Antibody variants against Gp64

Target, Gp64 from Burkholderia: MSAITDRFEAVDKSGNKYNVVVRQDVIDTSTFAEQSSELGLKEFRLSNGEPLNRVSENVFRLVRSGIEITKV

Starting antibody Fv, each chain numbered sequentially: VH: QVQLVQSGAEVKKPGASVKVSCKASGYTDTDYYMNWVRQAPRQGLEWMGMIDYDNGRTRYAQKFKDRVTMTRDTSTSTVYMELSSLRSEDTAVYYCARQSLYIYDPDSFYWGQGTLVTVSS VL: DIVMTQTPLSLSVTPGQPASISCRSSESVLYRGEYSLLYWYLHKPGQPPQLLIYLASYRASGVPDRFSGSGSGTDFTLKISRVEAEDVGVYYCMQSLRTPYTFGGGTKVEIK

In silico complex, binder last:
């Protein structure tokens, strides 16, 4: 199952603010699950649902517009 | 830029083992799986298994489960695949393929240059 | 295992003309009901496979916009709007929803 694991604020070069939500699959390490759907995948989105590419540890890019934002 | 550099070509006899390395250079993110995929002559691509680079946990294709071992050395940013009890049908190019854990990643899979392993008597 | 079936097995295309490649999976590759974990690669002789499309429809880094992917769940299509000489090679689809990861059998694209 996936869960929200973090929320943070980011800003672009013009000073516009963005709220970012982090979602990740929760892997139950107490069992030796077979391979299938437990990949631990992560995603970053704006609170409005817009997806983000991760550029680096603190820098993200809006998938649609290409605007880069930096974690505050 | 991440670059994956694999060890050089190997010639082996049936029954031997081979250990192929895959070294990451450049940006050193640890949130990834390293996959191993091979291609025998005139055949398609065949997934062999993966290692979670961060914690070392492995998943192997059933076909290879008893003969393959994948490990990593975080001090050198290197992943290894060892295949034992080699047969002639194991002659193939072996690729490492880095898989990002991030769903929206335009570099979600990135491949090494390949390592030719030839098994002949 | 999820079986990936590509058609056609080969294409011979006049330069500048479109090409279309189909990939079908034996089971849905939809993750969380939202993402199809479906990837397209171009494999040229002597080179590693090159990622073209991730998540069925997003272009990978550096991939020209003449490549596009579509589909969801089990039926997927790769389109090349104008085939160029550098596009020659074998195209593969791959699913990563469930291990073992599996590839289609490949589609060889040639210029005629």
């Amino acid at each position: 199952m996936s869960a929200i694991t973090d929320r943070f604020e980011a800003v672009d070069k013009s000073g516009n603010k963005y709220n970012v939500v982090v979602r990740q699959d929760v892997i139950d390490t107490s069992t030796f699950a077979e391979q299938s759907s437990e990949l631990g995948l992560k995603e970053f989105r704006l609170s409005n649902g817009e997806p983000l590419n991760r550029v680096s540890e603190n820098v993200f890019r809006l998938v649609r517009s290409g605007i880069e934002i930096t974690k505050v | 830029q991440v670059q994956l550099v694999q060890s050089g070509a190997e010639v082996k006899k049936p029954g031997a083992s081979v250990k192929v390395s895959c070294k990451a250079s450049g940006y050193t993110d640890t949130d990834y799986y390293m996959n191993w995929v091979r291609q025998a002559p005139r055949q398609g691509l065949e997934w062999m298994g993966m290692i979670d680079y961060d914690n070392g946990r492995t998943r192997y294709a059933q076909k290879f489960k008893d003969r393959v071992t994948m490990t990593r050395d975080t001090s050198t940013s290197t992943v290894y695949m060892e295949l034992s009890s080699l047969r002639s049908e194991d002659t193939a190019v072996y690729y490492c393929a880095r898989q990002s854990l991030y769903i929206y990643d335009p570099d979600s899979f990135y491949w090494g240059q390949g390592t030719l392993v030839t098994v002949s008597s | 295992d999820i079986v990936m079936t590509q058609t056609p097995l080969s294409l011979s295309v006049t330069p500048g003309q479109p090409a279309s490649i189909s990939c079908r999976s034996s089971e849905s590759v939809l993750y969380r009901g939202e993402y199809s974990l479906l990837y397209w690669y171009l494999h040229k002789p002597g080179q590693p496979p090159q990622l073209l499309i991730y998540l069925a429809s997003y272009r990978a880094s550096g991939v020209p916009d003449r490549f596009s992917g579509s589909g969801s769940g089990t039926d997927f299509t790769l389109k090349i709007s104008r085939v160029e000489a550098e596009d020659v090679g074998v195209y593969y689809c791959m699913q990563s929803l469930r291990t073992p990861y599996t590839f289609g059998g490949g589609t060889k694209v040639e210029i005629k």

All structures and mutation effects here come from computer predictions rather than measurements.

1. Q: Are heavy P106E, light S36D and light Y101H expected to increase affinity? A: Yes, an increase is expected, and this variant becomes the parent for the next round. Heavy Pro106 rests against target Asn53. Glutamate there hydrogen-bonds through its backbone to target Asn53 and Arg54, touches Val55 and forms a salt bridge with Arg61. Neither new light residue makes steady contact, so the heavy mutation probably matters most, though it is not tested alone.

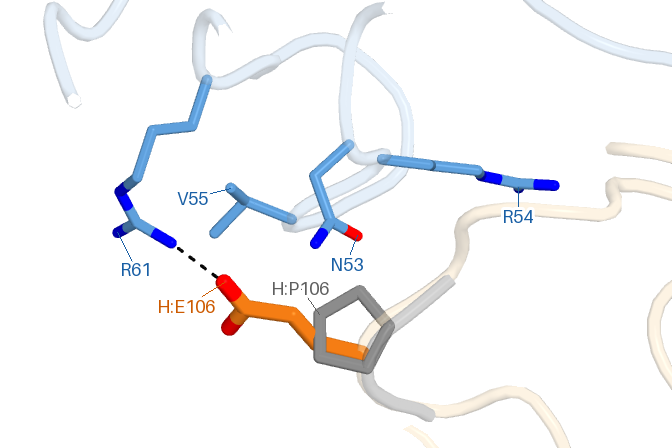
Heavy P106E, with the old binder overlaid on the new pose, shows the old side chain in gray, the new in orange, and target Asn53, Arg54, Val55 and Arg61 in blue. In every panel, a dashed line is a polar contact in that particular model; the text goes by what most predictions agree on, which may be fewer bonds.

2. Q: Could heavy S100D with light L97N boost binding? A: No, predicted binding falls. Heavy Asp100 gains a salt bridge with target Arg54, while light position 97 only grazes the target either way. Heavy Asp31 and Tyr104 lose packing against target Lys42 and Val63 respectively, which may outweigh the new charge pair.

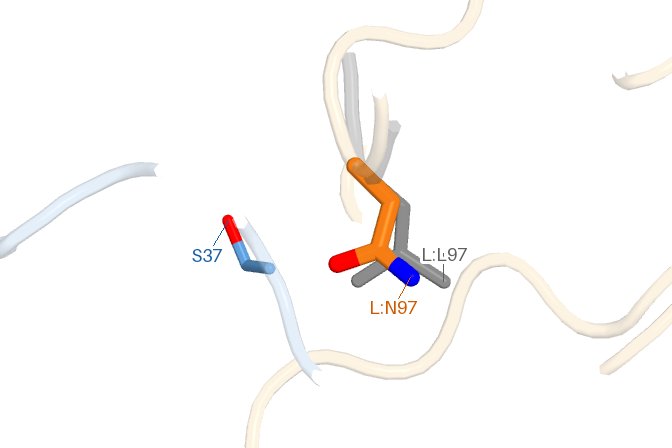
Light L97N is shown beside target Ser37.

3. Q: Heavy L101S with heavy Y102E: keep, cut, or indifferent? A: Cut; modelled binding worsens. Heavy Ser101 retains the backbone bond to target Lys42. Heavy Glu102 meets target Lys42, Phe44 and Arg54 as tyrosine does, and adds a salt bridge to Arg54. However, heavy Tyr104 and Asp105 lose their bonds to that arginine, suggesting that the new acid competes with existing partners.

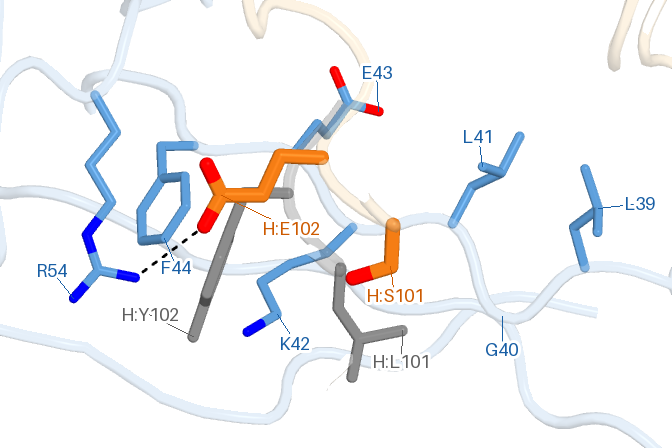
Heavy Y102E and L101S appear with target Lys42, Phe44 and Arg54.

4. Q: Should heavy D31Y with light L37P raise affinity? A: No, a decrease is expected. Heavy position 31 trades its salt bridge with target Lys42 for hydrogen bonds to target Gln24 and the backbone of Leu39 and Gly40. Light Pro37 loses the leucine's contact with target Leu41, and the antibody shifts on the target.

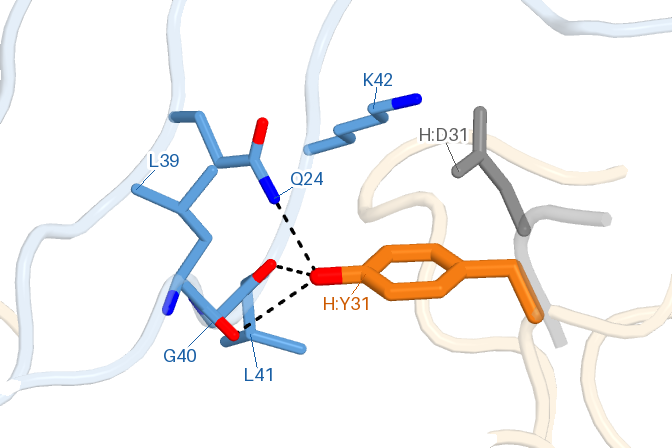
Heavy D31Y is shown with target Gln24, Leu39, Gly40 and Lys42.

5. Q: Could heavy D105E with light S96F strengthen binding? A: No, predicted binding stays level, and the parent stands. Heavy Asp105 bonds to target Asn53 and Arg54, whereas the longer glutamate only brushes Arg54. Light Phe96 hardly reaches target Leu39 and Leu41. A new hydrogen bond from heavy Arg59 to the backbone of target Glu38 may offset the losses.

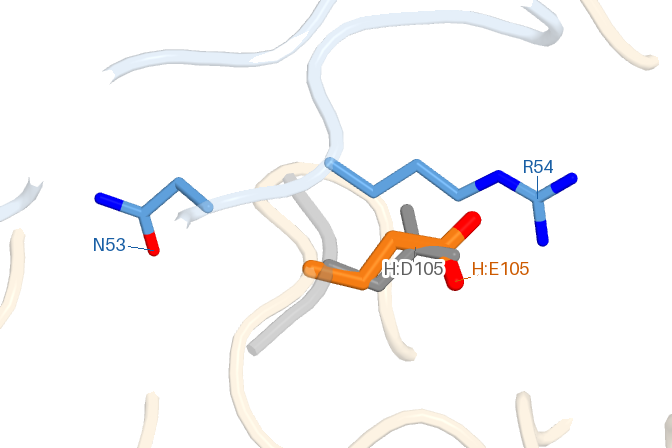
Heavy D105E appears beside target Asn53 and Arg54.

6. Q: What is the call on heavy Y102V, heavy D105E and light Y31P? A: Cut; predicted binding worsens sharply. The variant cannot be placed reliably, so its contacts are unknown. In the parent, heavy Tyr102 lies against target Lys42, Phe44 and Arg54, and light Tyr31 against target Asp25 and Leu41. Since heavy D105E is tolerated in round 5, losing one or both rings is the likelier cause.

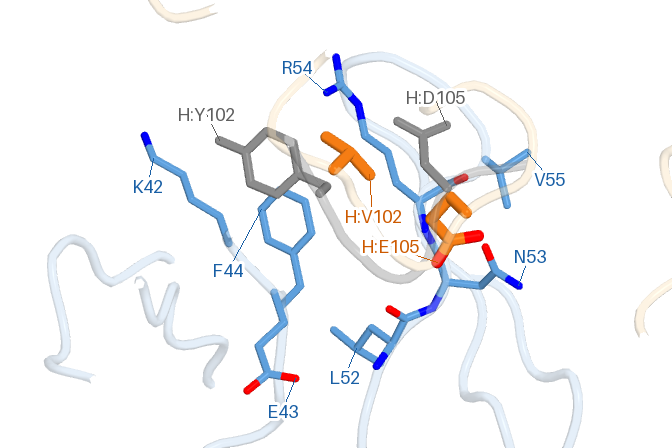
Heavy Y102V and D105E are overlaid on the parent's pose, near target Lys42, Phe44, Asn53 and Arg54.

7. Q: Are heavy L101D and light Y31W expected to increase affinity? A: No, a decrease is expected. Heavy Asp101 keeps the backbone bond to target Lys42 and packs against it, while heavy Asp31 stops doing so. Light Trp31 still hydrogen-bonds to target Asp25 but loses the tyrosine's contact with Leu41. Either change could be responsible.

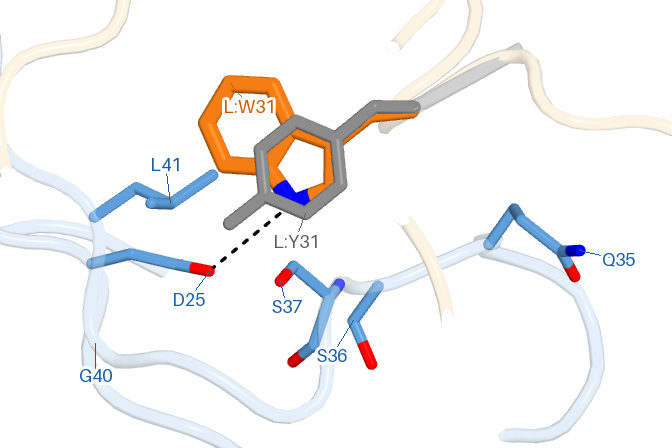
Light Y31W is shown with target Asp25 and Leu41.

8. Q: Could heavy D31R with heavy L101V boost binding? A: No, modelled binding weakens. Heavy Val101 preserves the backbone bond to target Lys42. Heavy Arg31, however, replaces a salt bridge to that lysine with a nearby positive charge, making repulsion a plausible contributor.

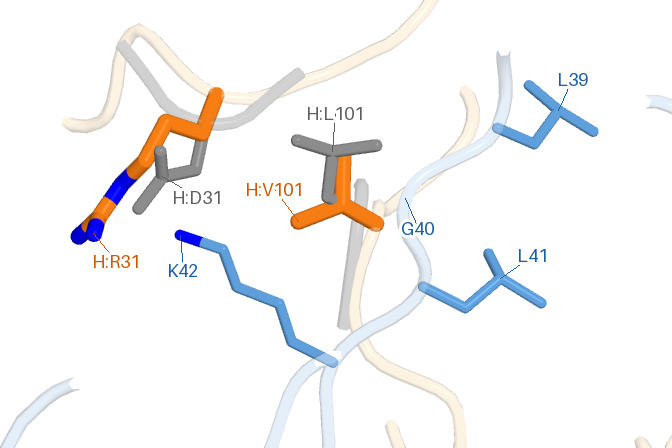
Heavy L101V and D31R appear with target Leu39 through Lys42.

9. Q: Heavy D31Y with light S96A: keep, cut, or indifferent? A: Indifferent; predicted binding is flat, and the parent stays. Heavy Tyr31 again gives up the salt bridge to target Lys42, with hydrogen bonds to target Gln24 and the Gly40 backbone apparently compensating. Light Ala96, like serine, only skims target Leu39. This points to light L37P as the likelier problem in round 4.

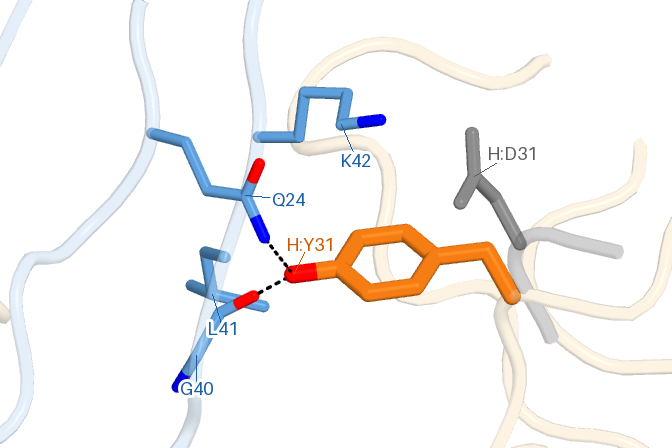
Heavy D31Y is drawn with target Gln24, Gly40 and Lys42.

10. Q: Should heavy Y104F with heavy E106M raise affinity? A: Yes, an increase is expected, and both enter the parent. Heavy Phe104 keeps the tyrosine's contacts with target Asn53 and Val63 but leaves Pro51. Heavy Met106 still lies against target Val55, without the salt bridge to Arg61. Both retain backbone bonds to target Arg54. Less polar side chains may suit this patch, but the contacts do not explain the gain.

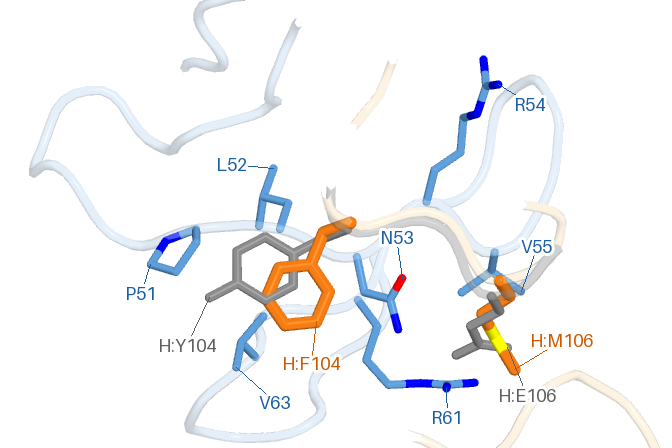
Heavy Y104F and E106M appear with target Asn53, Arg54, Val55, Arg61 and Val63.

11. Q: Could heavy L101I, F104Q and M106T strengthen binding? A: No, predicted binding drops steeply. All three keep their backbone bonds, heavy Ile101 adds packing against target Gly40 and Leu41, and heavy Thr106 still meets target Val55. Heavy Gln104 leaves target Asn53 and Val63 and hydrogen-bonds to the backbone of Phe44 and Leu52. Burying a polar amide may cost more than these bonds repay, although no mutation is isolated.

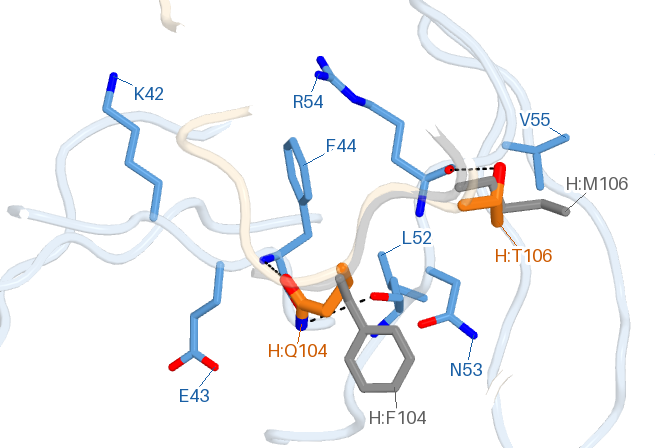
Heavy F104Q and M106T are shown with target Phe44, Leu52, Arg54 and Val55.

12. Q: What is the call on heavy Y33W with light Y31I? A: Cut; modelled binding worsens. Heavy Trp33 still rests against target Leu39, but light Ile31 cannot make the tyrosine's hydrogen bond to target Asp25 and scarcely reaches Leu41. Heavy Asp105 also loses its bonds to target Asn53 and Arg54, which may add to the cost.

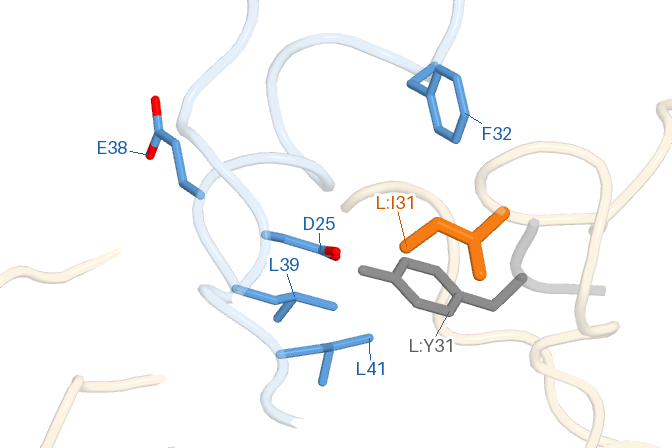
Light Y31I appears with target Asp25, Leu39 and Leu41.

13. Q: Are heavy S100T and L101R expected to increase affinity? A: No, a large decrease is expected. Heavy Thr100 loses the hydrogen bond that serine makes to target Arg54 in this parent, and heavy Asp105 loses its salt bridge there too. Heavy Arg101 adds a bond to the backbone of target Leu39 but presses against the positive Lys42. Both the looser hold on Arg54 and the added charge may hurt.

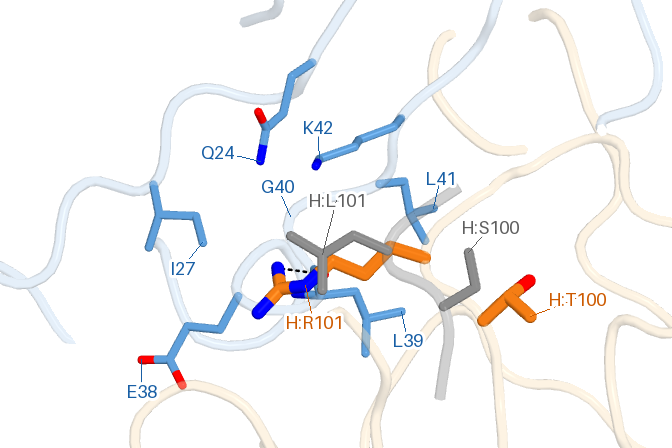
Heavy L101R and S100T are drawn with target Leu39 through Lys42.

14. Q: Could heavy T28Y with heavy F104L boost binding? A: Yes, predicted binding improves, making this the parent. Heavy Tyr28 exchanges a hydrogen bond to target Glu57 for packing across Arg54, Ser56 and Glu57. Heavy Leu104 meets target Leu52 instead of Val63, keeping the Asn53 contact and the Arg54 backbone bond. Better packing at either site could explain the gain.

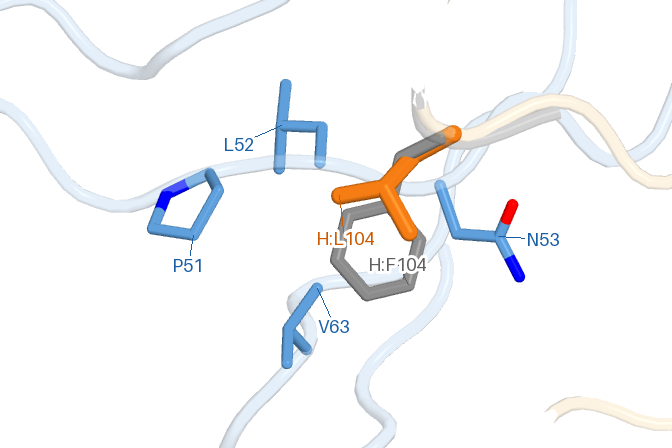
Heavy F104L is shown with target Pro51, Leu52, Asn53 and Val63.

15. Q: Heavy Y28T with heavy M106E: keep, cut, or indifferent? A: Indifferent; predicted binding is flat, so the parent remains. Heavy Thr28 makes no steady contact in place of the tyrosine's packing, while heavy Glu106 regains the salt bridge to target Arg61. The effects may cancel, or both may be small. This variant differs from the round 1 design only by heavy Y104L, which suggests that leucine contributes in its own right.

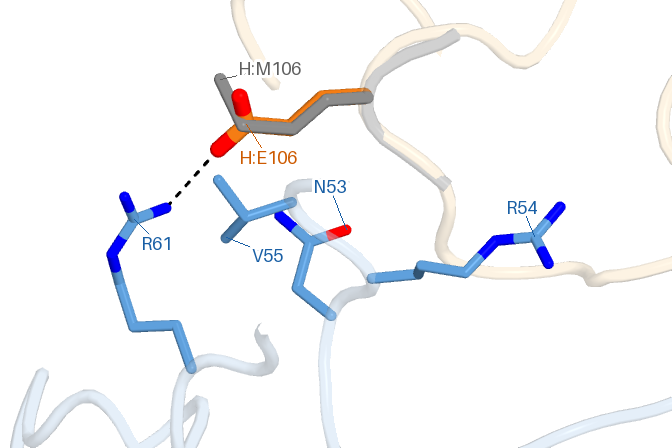
Heavy M106E appears with target Asn53, Arg54, Val55 and Arg61.

The best design overall comes from round 14, with a confidently modelled interface and far better predicted binding than the start. It carries heavy T28Y, Y104L and P106M, plus light S36D and Y101H.

Final design: VH: QVQLVQSGAEVKKPGASVKVSCKASGYYDTDYYMNWVRQAPRQGLEWMGMIDYDNGRTRYAQKFKDRVTMTRDTSTSTVYMELSSLRSEDTAVYYCARQSLYILDMDSFYWGQGTLVTVSS VL: DIVMTQTPLSLSVTPGQPASISCRSSESVLYRGEYDLLYWYLHKPGQPPQLLIYLASYRASGVPDRFSGSGSGTDFTLKISRVEAEDVGVYYCMQSLRTPHTFGGGTKVEIK

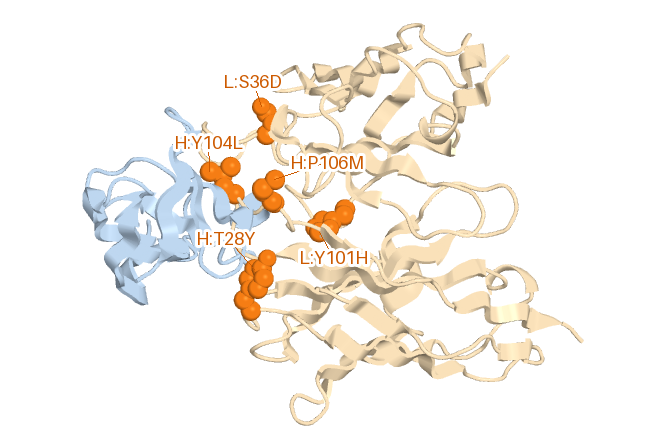
The final complex shows the target in pale blue and the binder in pale orange, with side chains that differ from the start as orange spheres.

The predictions favor a heavy CDR3 loop that bonds backbone to backbone with two target strands: heavy positions 101 and 103 with target Lys42, and heavy 104 and 106 with target Arg54. The preferred heavy side chains are leucine at 101 and 104, tyrosine at 102, and methionine or glutamate at 106. Around them, heavy Asp29 and Asp105 pair with target Arg54, and heavy Asp31 with target Lys42, although heavy Tyr31 and Glu105 appear tolerated. Light Tyr31 engages target Asp25 and Leu41, while light Arg32 pairs with target Asp25 and Glu43.

Because mutations come in groups, the cautions are inferences. The predictions favor avoiding positive charge near target Lys42, extra acids at heavy 100 or 102, glutamine at heavy 104, proline at light 37, and replacement of heavy Leu101 or light Tyr31.